# Nanobody contacts on the helical face of a DUF86 protein

A glutamine on one helix of the target, a DUF86 domain-containing protein from Actinomyces, lies at the centre of the starting nanobody's footprint, touched by both loop and framework residues. Acidic side chains and a hydrophobic patch surround it. All structures and outcomes described here are computational predictions, untested by experiment.

Target sequence: MRLTAYQLCQEALLHCERARRYAERDLSDPVVVDAIALRMAAMIDVLHRLPDSVRQECFGDEWGDIWGMRNRIVHGYMTVDPRVITLTVQQDLAQVEHEVRCWMQDHAQ

Starting nanobody: QVQLVESGGGLVQAGGSLRLSCAASGSDIIKKHVGWYRQAPGKQRELVAAIKSSGKTSYADSVKGRFTLSRDNAKNTVYLQMNSLKPEDTAVYYCNVGFGQHYWGQGTQVTVSS

Predicted complex (target, then binder):
Amino acid sequence: MRLTAYQLCQEALLHCERARRYAERDLSDPVVVDAIALRMAAMIDVLHRLPDSVRQECFGDEWGDIWGMRNRIVHGYMTVDPRVITLTVQQDLAQVEHEVRCWMQDHAQ
Amino acid sequence: QVQLVESGGGLVQAGGSLRLSCAASGSDIIKKHVGWYRQAPGKQRELVAAIKSSGKTSYADSVKGRFTLSRDNAKNTVYLQMNSLKPEDTAVYYCNVGFGQHYWGQGTQVTVSS
């Protein structure tokens, strides 16, 4: 089963929205922090499935930086202050979400 | 380490204009993705405009047509031209550089009176 680039962007944004909603919960609860980390990593993994040309349109030459963020989440979450993760998610997801939404508007079906 | 300095904020009447600057030092980081954010009292910080390494700009719907981003690579500076300002544009404005790099400036206050 193959998803279109537009459908992949939609799925990425669903993960982004869930991470944002989880960030409204008690951040001292490690289950909440783990759920946020999972959704952030999932969002980036979905975007990794995009064609290279689409990722270039959305993120330019900076896809490596976004992938680095995913790797820091997956490999280092146990050493990161939960509040730092939340602020990072809100700021970095906002930039990623914005570019994905702009691409979708330009390519609306 | 990269340092970012926002400037150009101030008090302006509704309908007026301001030009914000985000000056970077320490590297060519300004050639990366740069986002302008704003945070009003009691609200979450929101992205209002972004410029990619390619130079392509994008804007939040709330500011589209009124705000314009540009970049001066010789000065390692990004500008946010804000026209037709409204009281709801009142906020502290921040620039941020790079995905996942967490370089923030100190912010500059913009106040729009009716």

Numbering is sequential along each chain and follows no antibody scheme. The central glutamine is target Gln95. Each round mutates the incumbent, the best design so far, and is judged against it. Mutated residues always belong to the nanobody, and their contact partners to the target.

## Round 1

The mutations p.Ser58Asn and p.Gly100Lys alter CDR2 and CDR3. Ser58 hydrogen-bonds to and rests against target His98, while the Gly100 backbone bonds to Arg72 and Asp92.

Predicted affinity decreases, and the starting design is kept. The variant has no reliable binding geometry, so its contacts cannot be read. Either larger side chain could be responsible.

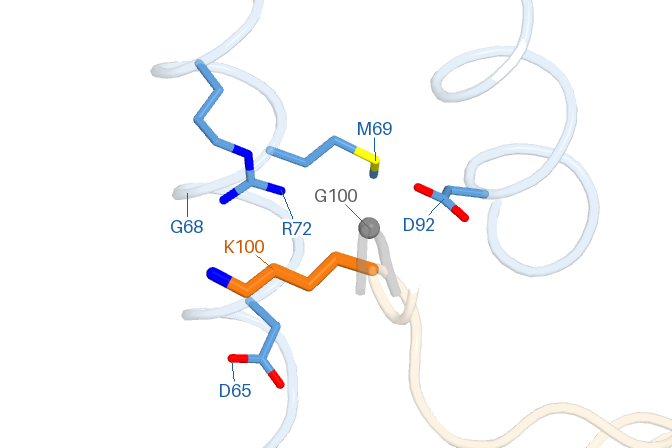
The p.Gly100Lys mutation, with the old side chain in gray, the new in orange, and target residues including Asp65, Arg72 and Asp92 in blue. The close-ups each come from a single predicted structure, whose polar contacts are dashed; only those that persist from model to model count as bonds in the text.

## Round 2

Here p.Gly35Ala, p.Lys56Gly and p.Phe99His are combined. Gly35 in CDR1 grazes target Gln95, Lys56 in CDR2 forms a salt bridge with Asp106, and Phe99 in CDR3 sits against Phe59, Glu62, Ile66, Gln95 and Val96.

The result is a decrease in predicted affinity, with no dependable pose. Removing a charge pair while placing a polar ring in a hydrophobic patch may be costly.

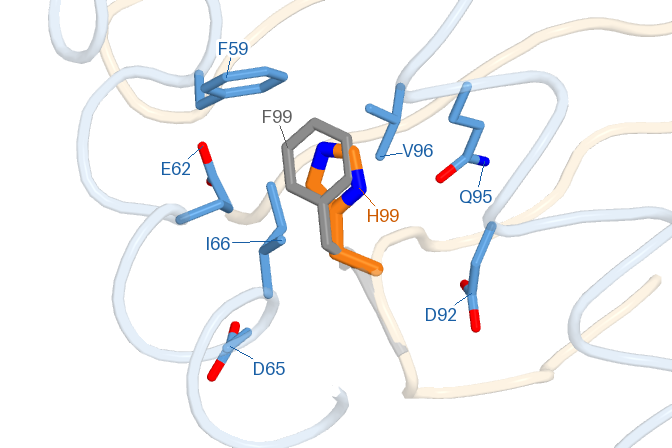
The p.Phe99His mutation beside target Phe59, Ile66 and Val96.

## Round 3

CDR3 receives p.Gly98Trp, p.Phe99Tyr and p.Gly100Leu. Gly98 lightly brushes target Glu62 and Gln95, Phe99 covers the hydrophobic patch, and Gly100 makes backbone bonds.

Predicted affinity falls, and the complex is poorly defined. Enlarging three consecutive residues may overcrowd the loop.

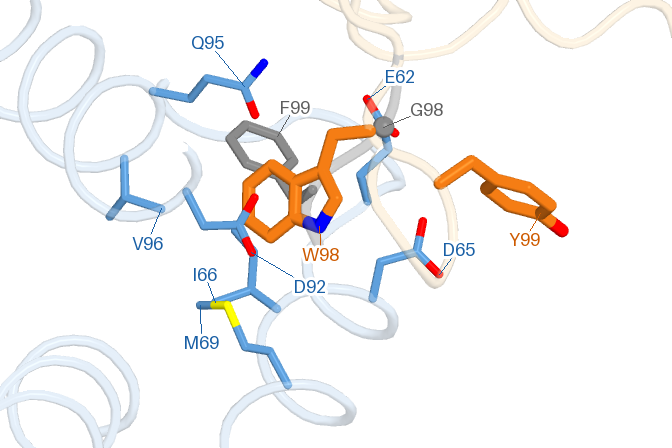
The p.Phe99Tyr and p.Gly98Trp mutations, superimposed on the incumbent's pose near target Glu62, Ile66 and Gln95.

## Round 4

This round makes p.His33Lys, p.Ser53Leu and p.Gly100Tyr. His33 in CDR1 hydrogen-bonds to target Glu62 through its backbone and to Glu99, and lies against Gln95 and Glu99. Ser53 in CDR2 skims Gly60, and Gly100 bonds to Arg72 and Asp92.

The variant has decreased predicted affinity and no convincing placement. A flexible lysine may substitute poorly for the histidine ring, although the other mutations could contribute.

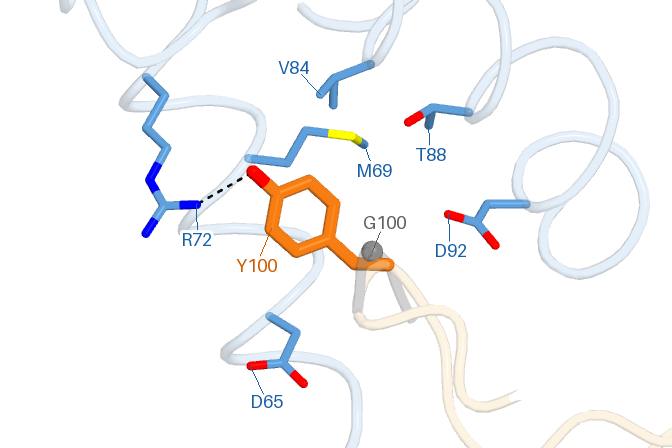
The p.Gly100Tyr mutation near target Met69, Arg72 and Thr88.

## Round 5

The pair p.Tyr59Glu and p.Phe99Val changes a CDR2 residue in marginal contact with target His98, together with the ring covering Phe59, Ile66 and Val96.

Predicted affinity decreases, and the binding mode is uncertain. Valine may be too short for the patch, or the added negative charge may suit this acidic surface poorly.

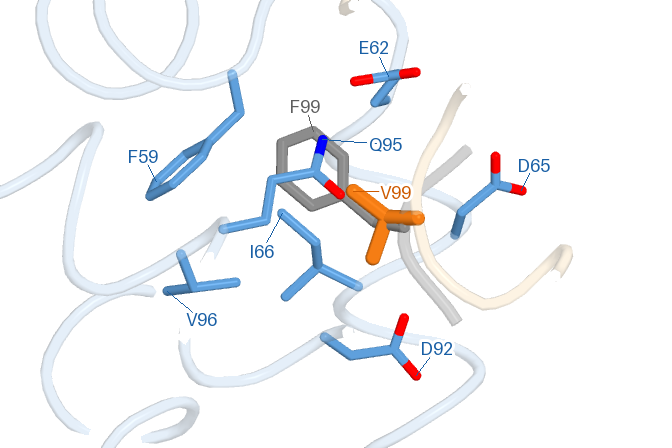
The p.Phe99Val mutation facing target Phe59, Ile66 and Val96.

## Round 6

Now p.Gly100Lys is made alone, at the glycine whose backbone bonds to target Arg72 and Asp92.

Predicted affinity is essentially unchanged, and the starting design remains the incumbent. Lys100 leans on target Asp65. Nanobody His33 gains contacts with Phe59 and Glu62 but loses its Gln95 packing and Glu99 bond, and nanobody Asn96 loses its bond to Gln95. These changes appear to cancel. Since lysine is tolerated, round 1's decrease probably involves p.Ser58Asn.

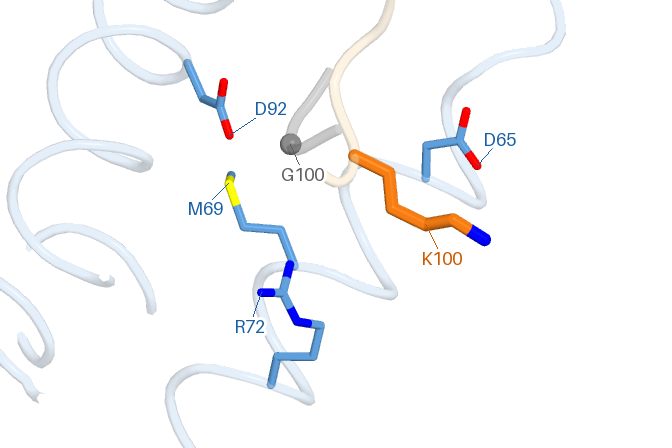
The p.Gly100Lys mutation with target Asp65, Met69, Arg72 and Asp92.

## Round 7

The single mutation p.Ser58Lys replaces the small hydroxyl side chain that bonds to target His98.

A decrease in predicted affinity follows, with no trustworthy pose. Here the effect belongs to one position, and suggests that a long, charged chain cannot reproduce serine's close fit.

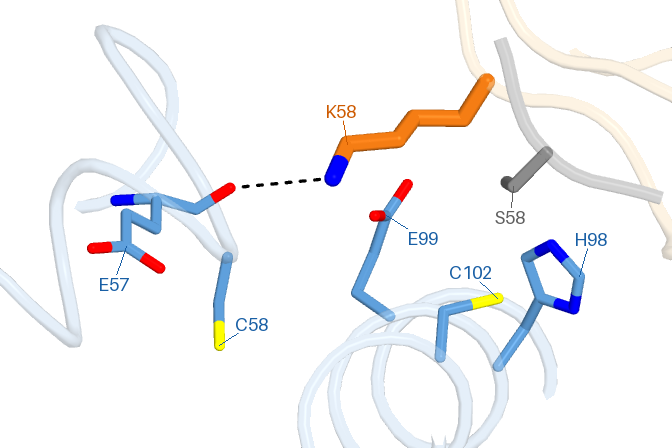
The p.Ser58Lys mutation near target His98, Glu99 and Cys102.

## Round 8

In CDR2, p.Lys52Gln replaces a lysine that bonds to the backbone of target Glu57 and meets Glu99 through packing and a salt bridge.

Predicted affinity increases, making this variant the incumbent. Gln52 bonds to the backbone of target Cys58, and nanobody Lys56 takes over the Glu57 backbone, giving up Asp106. The nanobody also loses His33 packing against Glu99 and the Gly100 bond to Arg72. A neutral amide may suit these backbone groups better, although the contacts alone do not explain the gain.

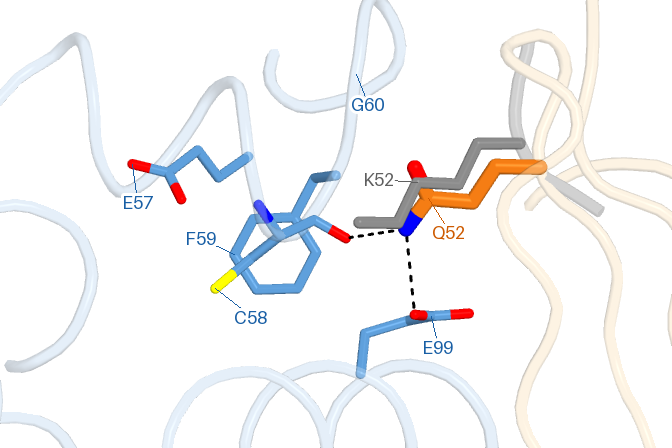
The p.Lys52Gln mutation beside target Glu57, Cys58 and Glu99.

## Round 9

The mutations p.Phe99Ile, p.Gly100Met and p.His102Ser all fall in CDR3. In the incumbent, Phe99 contacts target Glu62, Asp65, Ile66 and Gln95, and the Gly100 backbone bonds to Asp92. His102 also bonds to Asp92 and rests on Leu87 and Thr88.

Predicted affinity rises, and all three are carried forward. In a shifted pose, Ile99 fits against target Phe59, Glu62, Ile66, Gln95 and Val96, with backbone bonds to Glu62 and Gln95. Met100 stretches across Asp65, Ile66, Met69 and Thr88, Ser102 keeps the Asp92 bond, and nanobody Lys56 recovers its Asp106 salt bridge. Broader hydrophobic coverage is a plausible cause, but no single mutation can be credited.

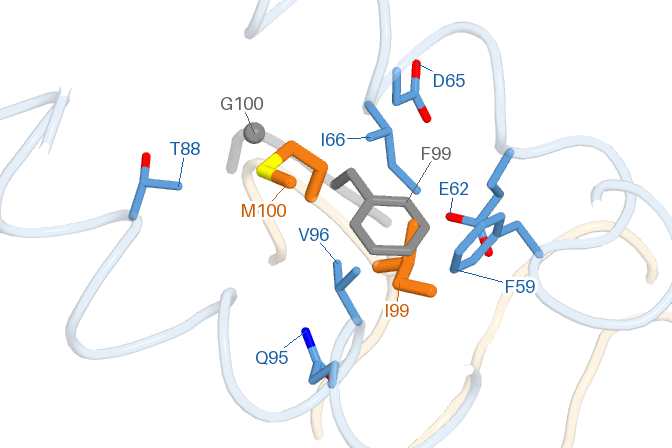
The p.Phe99Ile and p.Gly100Met mutations among target Phe59, Ile66, Thr88 and Val96.

## Round 10

CDR3 next takes p.Asn96Leu, p.Ile99Leu and p.Ser102Pro. Asn96 is just within reach of target Gln95, Ile99 occupies the hydrophobic patch, and Ser102 bonds to Asp92.

Predicted affinity decreases sharply, leaving no credible pose. Proline removes hydrogen-bond donors and constrains the backbone, which may distort the loop. The two leucines cannot be judged separately.

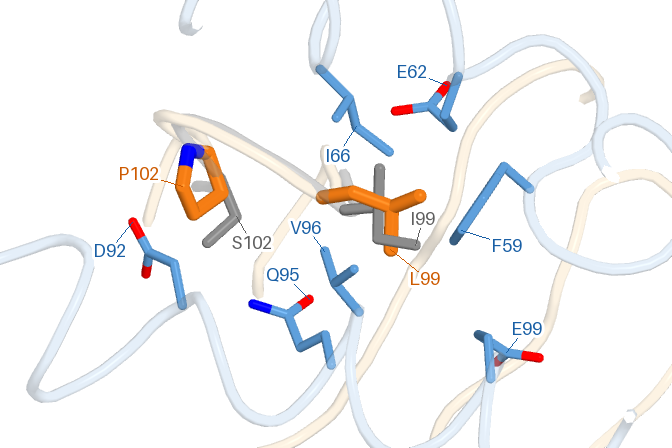
The p.Ile99Leu and p.Ser102Pro mutations with target Phe59, Ile66, Asp92 and Val96.

## Round 11

CDR1 receives p.Ile29Val and p.Lys32Arg. Ile29 has no persistent target contact, while Lys32 lies against target Glu62.

A large increase in predicted affinity makes this the incumbent. Arg32 forms a salt bridge with Glu62, and Val29 stays clear of the target. Nanobody His33 and Asn96 gain packing against Glu62 and Gln95 respectively, while backbone bonds from Gly98 to Gln95 and Ile99 to Glu62 disappear. Arginine's guanidinium pairs well with carboxylates and is the likelier cause, though it is not tested alone.

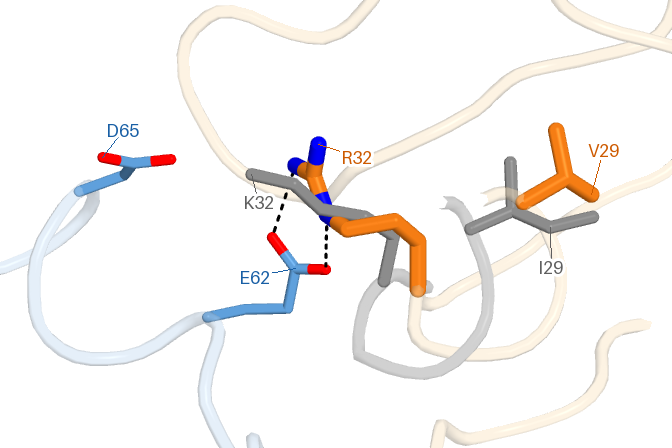
The p.Lys32Arg and p.Ile29Val mutations with target Glu62 and Asp65.

## Round 12

This variant carries p.Gln52Val, p.Met100Leu and p.Gln101Asp. Gln52 now bonds to target Glu99 and the Glu57 and Cys58 backbone. Met100 spans Asp65, Ile66, Met69 and Thr88, while Gln101 in CDR3 touches Met69 and bonds to Asp92 through its backbone.

Predicted affinity drops steeply. Val52 retains only packing against Glu99, and Leu100 reaches only Ile66 and Met69. Asp101 keeps its backbone bond and gains a salt bridge with Arg72, and nanobody Ser53 picks up Asp61. The lost hydrogen bonds and narrower packing apparently outweigh these additions.

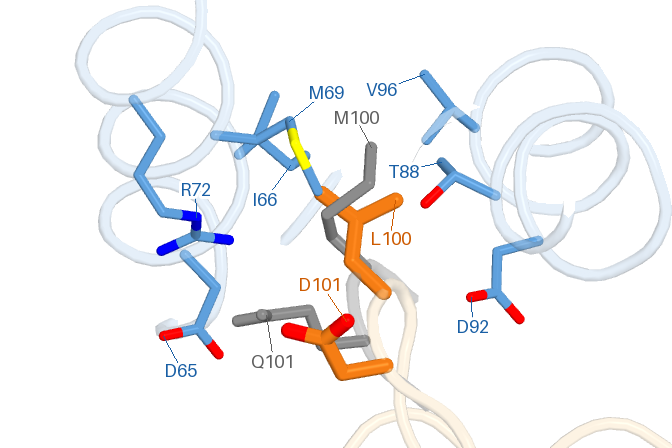
The p.Met100Leu and p.Gln101Asp mutations near target Ile66, Met69, Arg72 and Asp92.

## Round 13

Charges enter through p.Ser58Glu, p.Asn96Arg and p.Gly98Asp. Ser58 bonds to target His98, Asn96 bonds to and packs against Gln95, and Gly98 grazes Glu62 and Gln95.

There is a large decrease in predicted affinity, and no well-defined complex. The new carboxylates may be repelled by the acidic surface, and arginine may crowd Gln95.

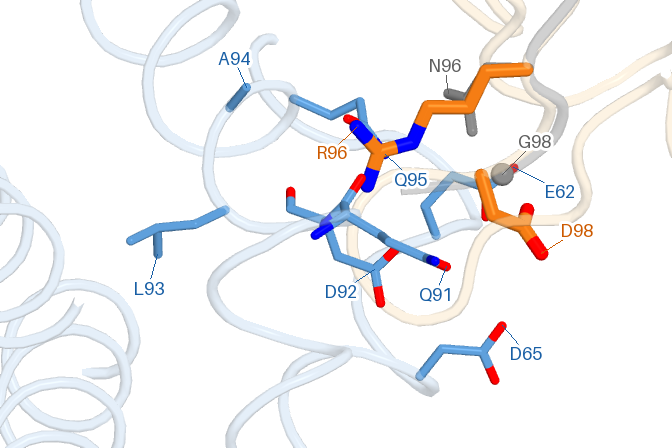
The p.Asn96Arg and p.Gly98Asp mutations, overlaid on the incumbent's pose near target Glu62, Asp92 and Gln95.

## Round 14

Here p.Ser58Glu is paired with p.Gly98Met, altering the partner of target His98 and the glycine beside Glu62 and Gln95.

Predicted affinity decreases greatly, without a reliable pose. Asn96 is intact, so these two changes suffice for a loss. Both positions may have little spare room.

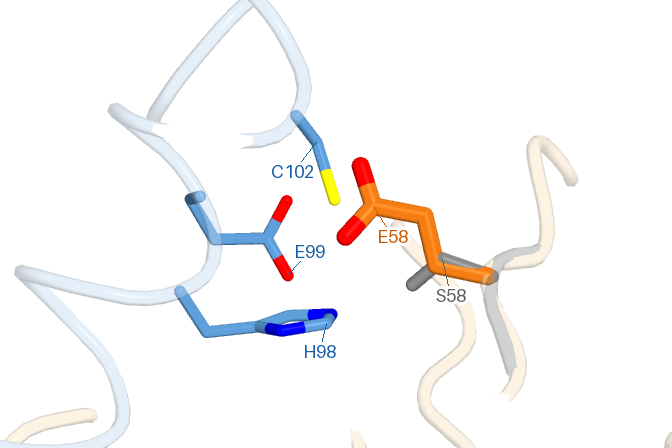
The p.Ser58Glu mutation, placed on the incumbent's pose beside target His98, Glu99 and Cys102.

## Round 15

The mutations p.Arg32Tyr and p.Gly98Gln replace the salt-bridge partner of target Glu62 and the glycine that brushes Glu62 and Gln95.

The variant suffers a marked decrease in predicted affinity and cannot be placed with confidence. Tyrosine lacks the charge to pair with Glu62, and the loop may need glycine's small size or flexibility.

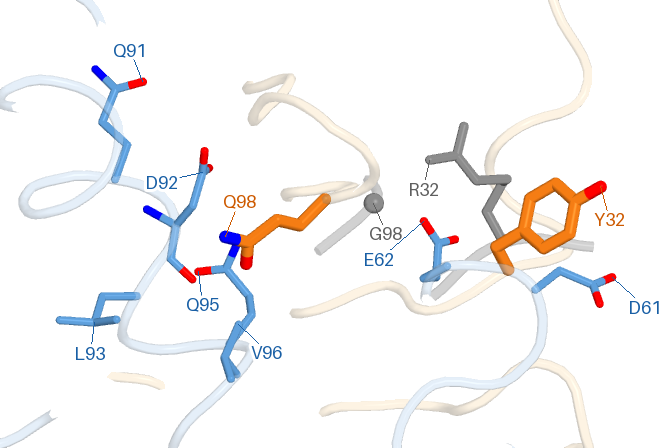
The p.Arg32Tyr and p.Gly98Gln mutations, superimposed on the incumbent's pose near target Asp61, Glu62 and Gln95.

## Round 16

This round combines p.Arg32Asn, p.Lys56Asn and p.Ser58Thr. The original residues form salt bridges with target Glu62 and Asp106 and a hydrogen bond with His98, respectively.

Predicted affinity falls substantially, and the pose is unresolved. Removing both positive charges is a plausible explanation, which leaves the effect of threonine unknown.

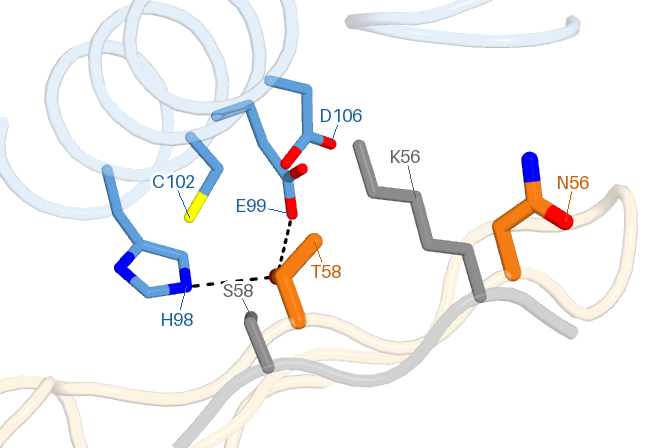
The p.Ser58Thr and p.Lys56Asn mutations with target His98, Cys102 and Asp106.

## Round 17

Hydrophobic residues enter through p.Ser58Met, p.Asn96Ile and p.Ser102Leu. Ser58 hydrogen-bonds to target His98, Asn96 to Gln95, and Ser102 to Asp92 and Gln95.

The decrease in predicted affinity is large, and no dependable geometry emerges. None of the new side chains can replace those hydrogen bonds, so polar target groups would probably be left unsatisfied.

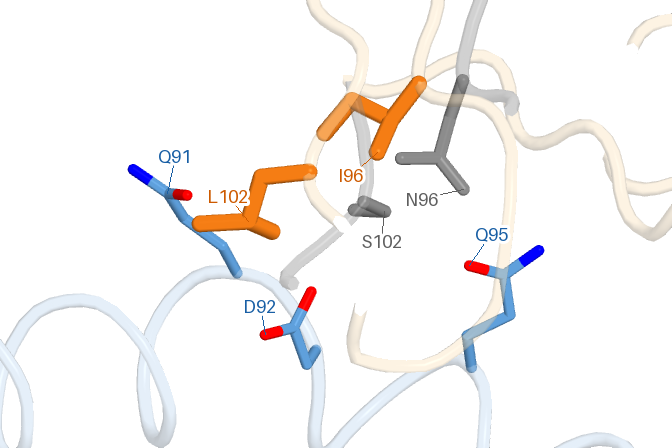
The p.Ser102Leu and p.Asn96Ile mutations beside target Gln91, Asp92 and Gln95.

## Round 18

The mutation p.His33Gly removes a ring that nestles among target Glu62, Gln95 and Glu99 and hydrogen-bonds to Glu99. The His33 backbone also bonds to Glu62.

Predicted affinity decreases sharply, and the binding mode becomes uncertain. Glycine can still make backbone bonds, so the loss points to the ring's packing and polar contact, perhaps compounded by a looser loop.

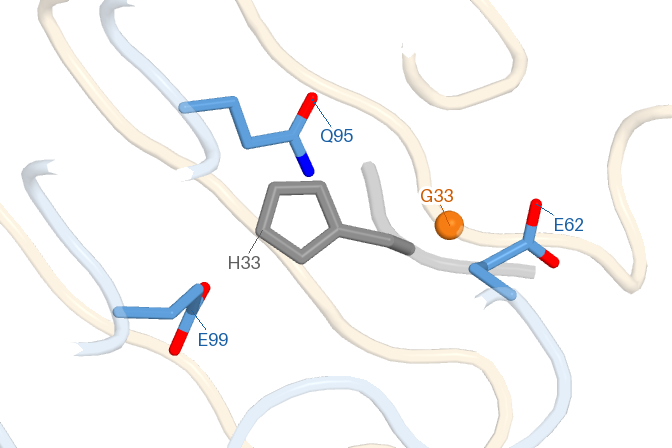
The p.His33Gly mutation among target Glu62, Gln95 and Glu99.

## The resulting design and the target's preferences

The best design is the round 11 variant, carrying p.Ile29Val, p.Lys32Arg, p.Lys52Gln, p.Phe99Ile, p.Gly100Met and p.His102Ser. Its interface is confidently modelled, and its predicted affinity is far above that of the starting nanobody.

Final nanobody: QVQLVESGGGLVQAGGSLRLSCAASGSDVIKRHVGWYRQAPGKQRELVAAIQSSGKTSYADSVKGRFTLSRDNAKNTVYLQMNSLKPEDTAVYYCNVGIMQSYWGQGTQVTVSS

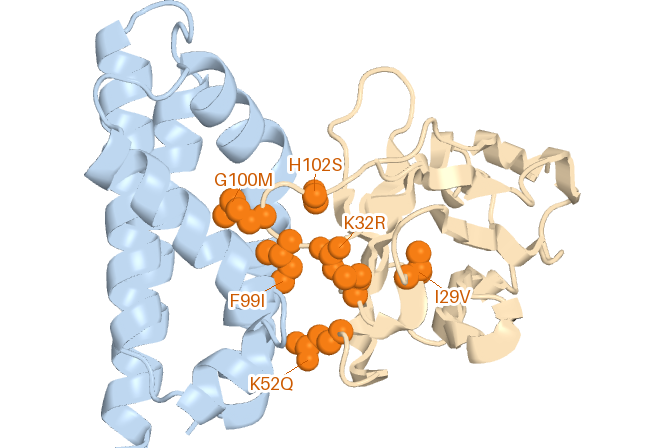
The whole final complex, with the target in pale blue, the nanobody in pale orange, and side chains that differ from the start as orange spheres.

The predictions favor a hydrophobic centre ringed by polar contacts. Nanobody Ile99 supplies a branched side chain for target Phe59, Ile66 and Val96, and the long, flexible Met100 extends the coverage to Met69 and Thr88. Target Gln95 takes hydrogen bonds from nanobody Tyr37, Asn96 and Ser102, with Ser102 also serving Asp92. Framework residues Arg45, Leu47 and Trp104 add contacts with target Gln90, His98 and Gln91, but remain untested.

Around this centre, the predictions favor positive nanobody residues at 32 and 56, opposite target Glu62 and Asp106, and the histidine ring at 33. Position 52 does better with a neutral amide than with lysine, so positive charge is not a universal advantage on this acidic face.

They disfavor removing His33, enlarging Ser58 or Gly98, and exchanging hydrogen-bonding side chains for hydrophobic ones at 52, 96 and 102. The evidence is firmest for p.His33Gly and p.Ser58Lys, which are tested alone; the other cautions rest on combined mutations.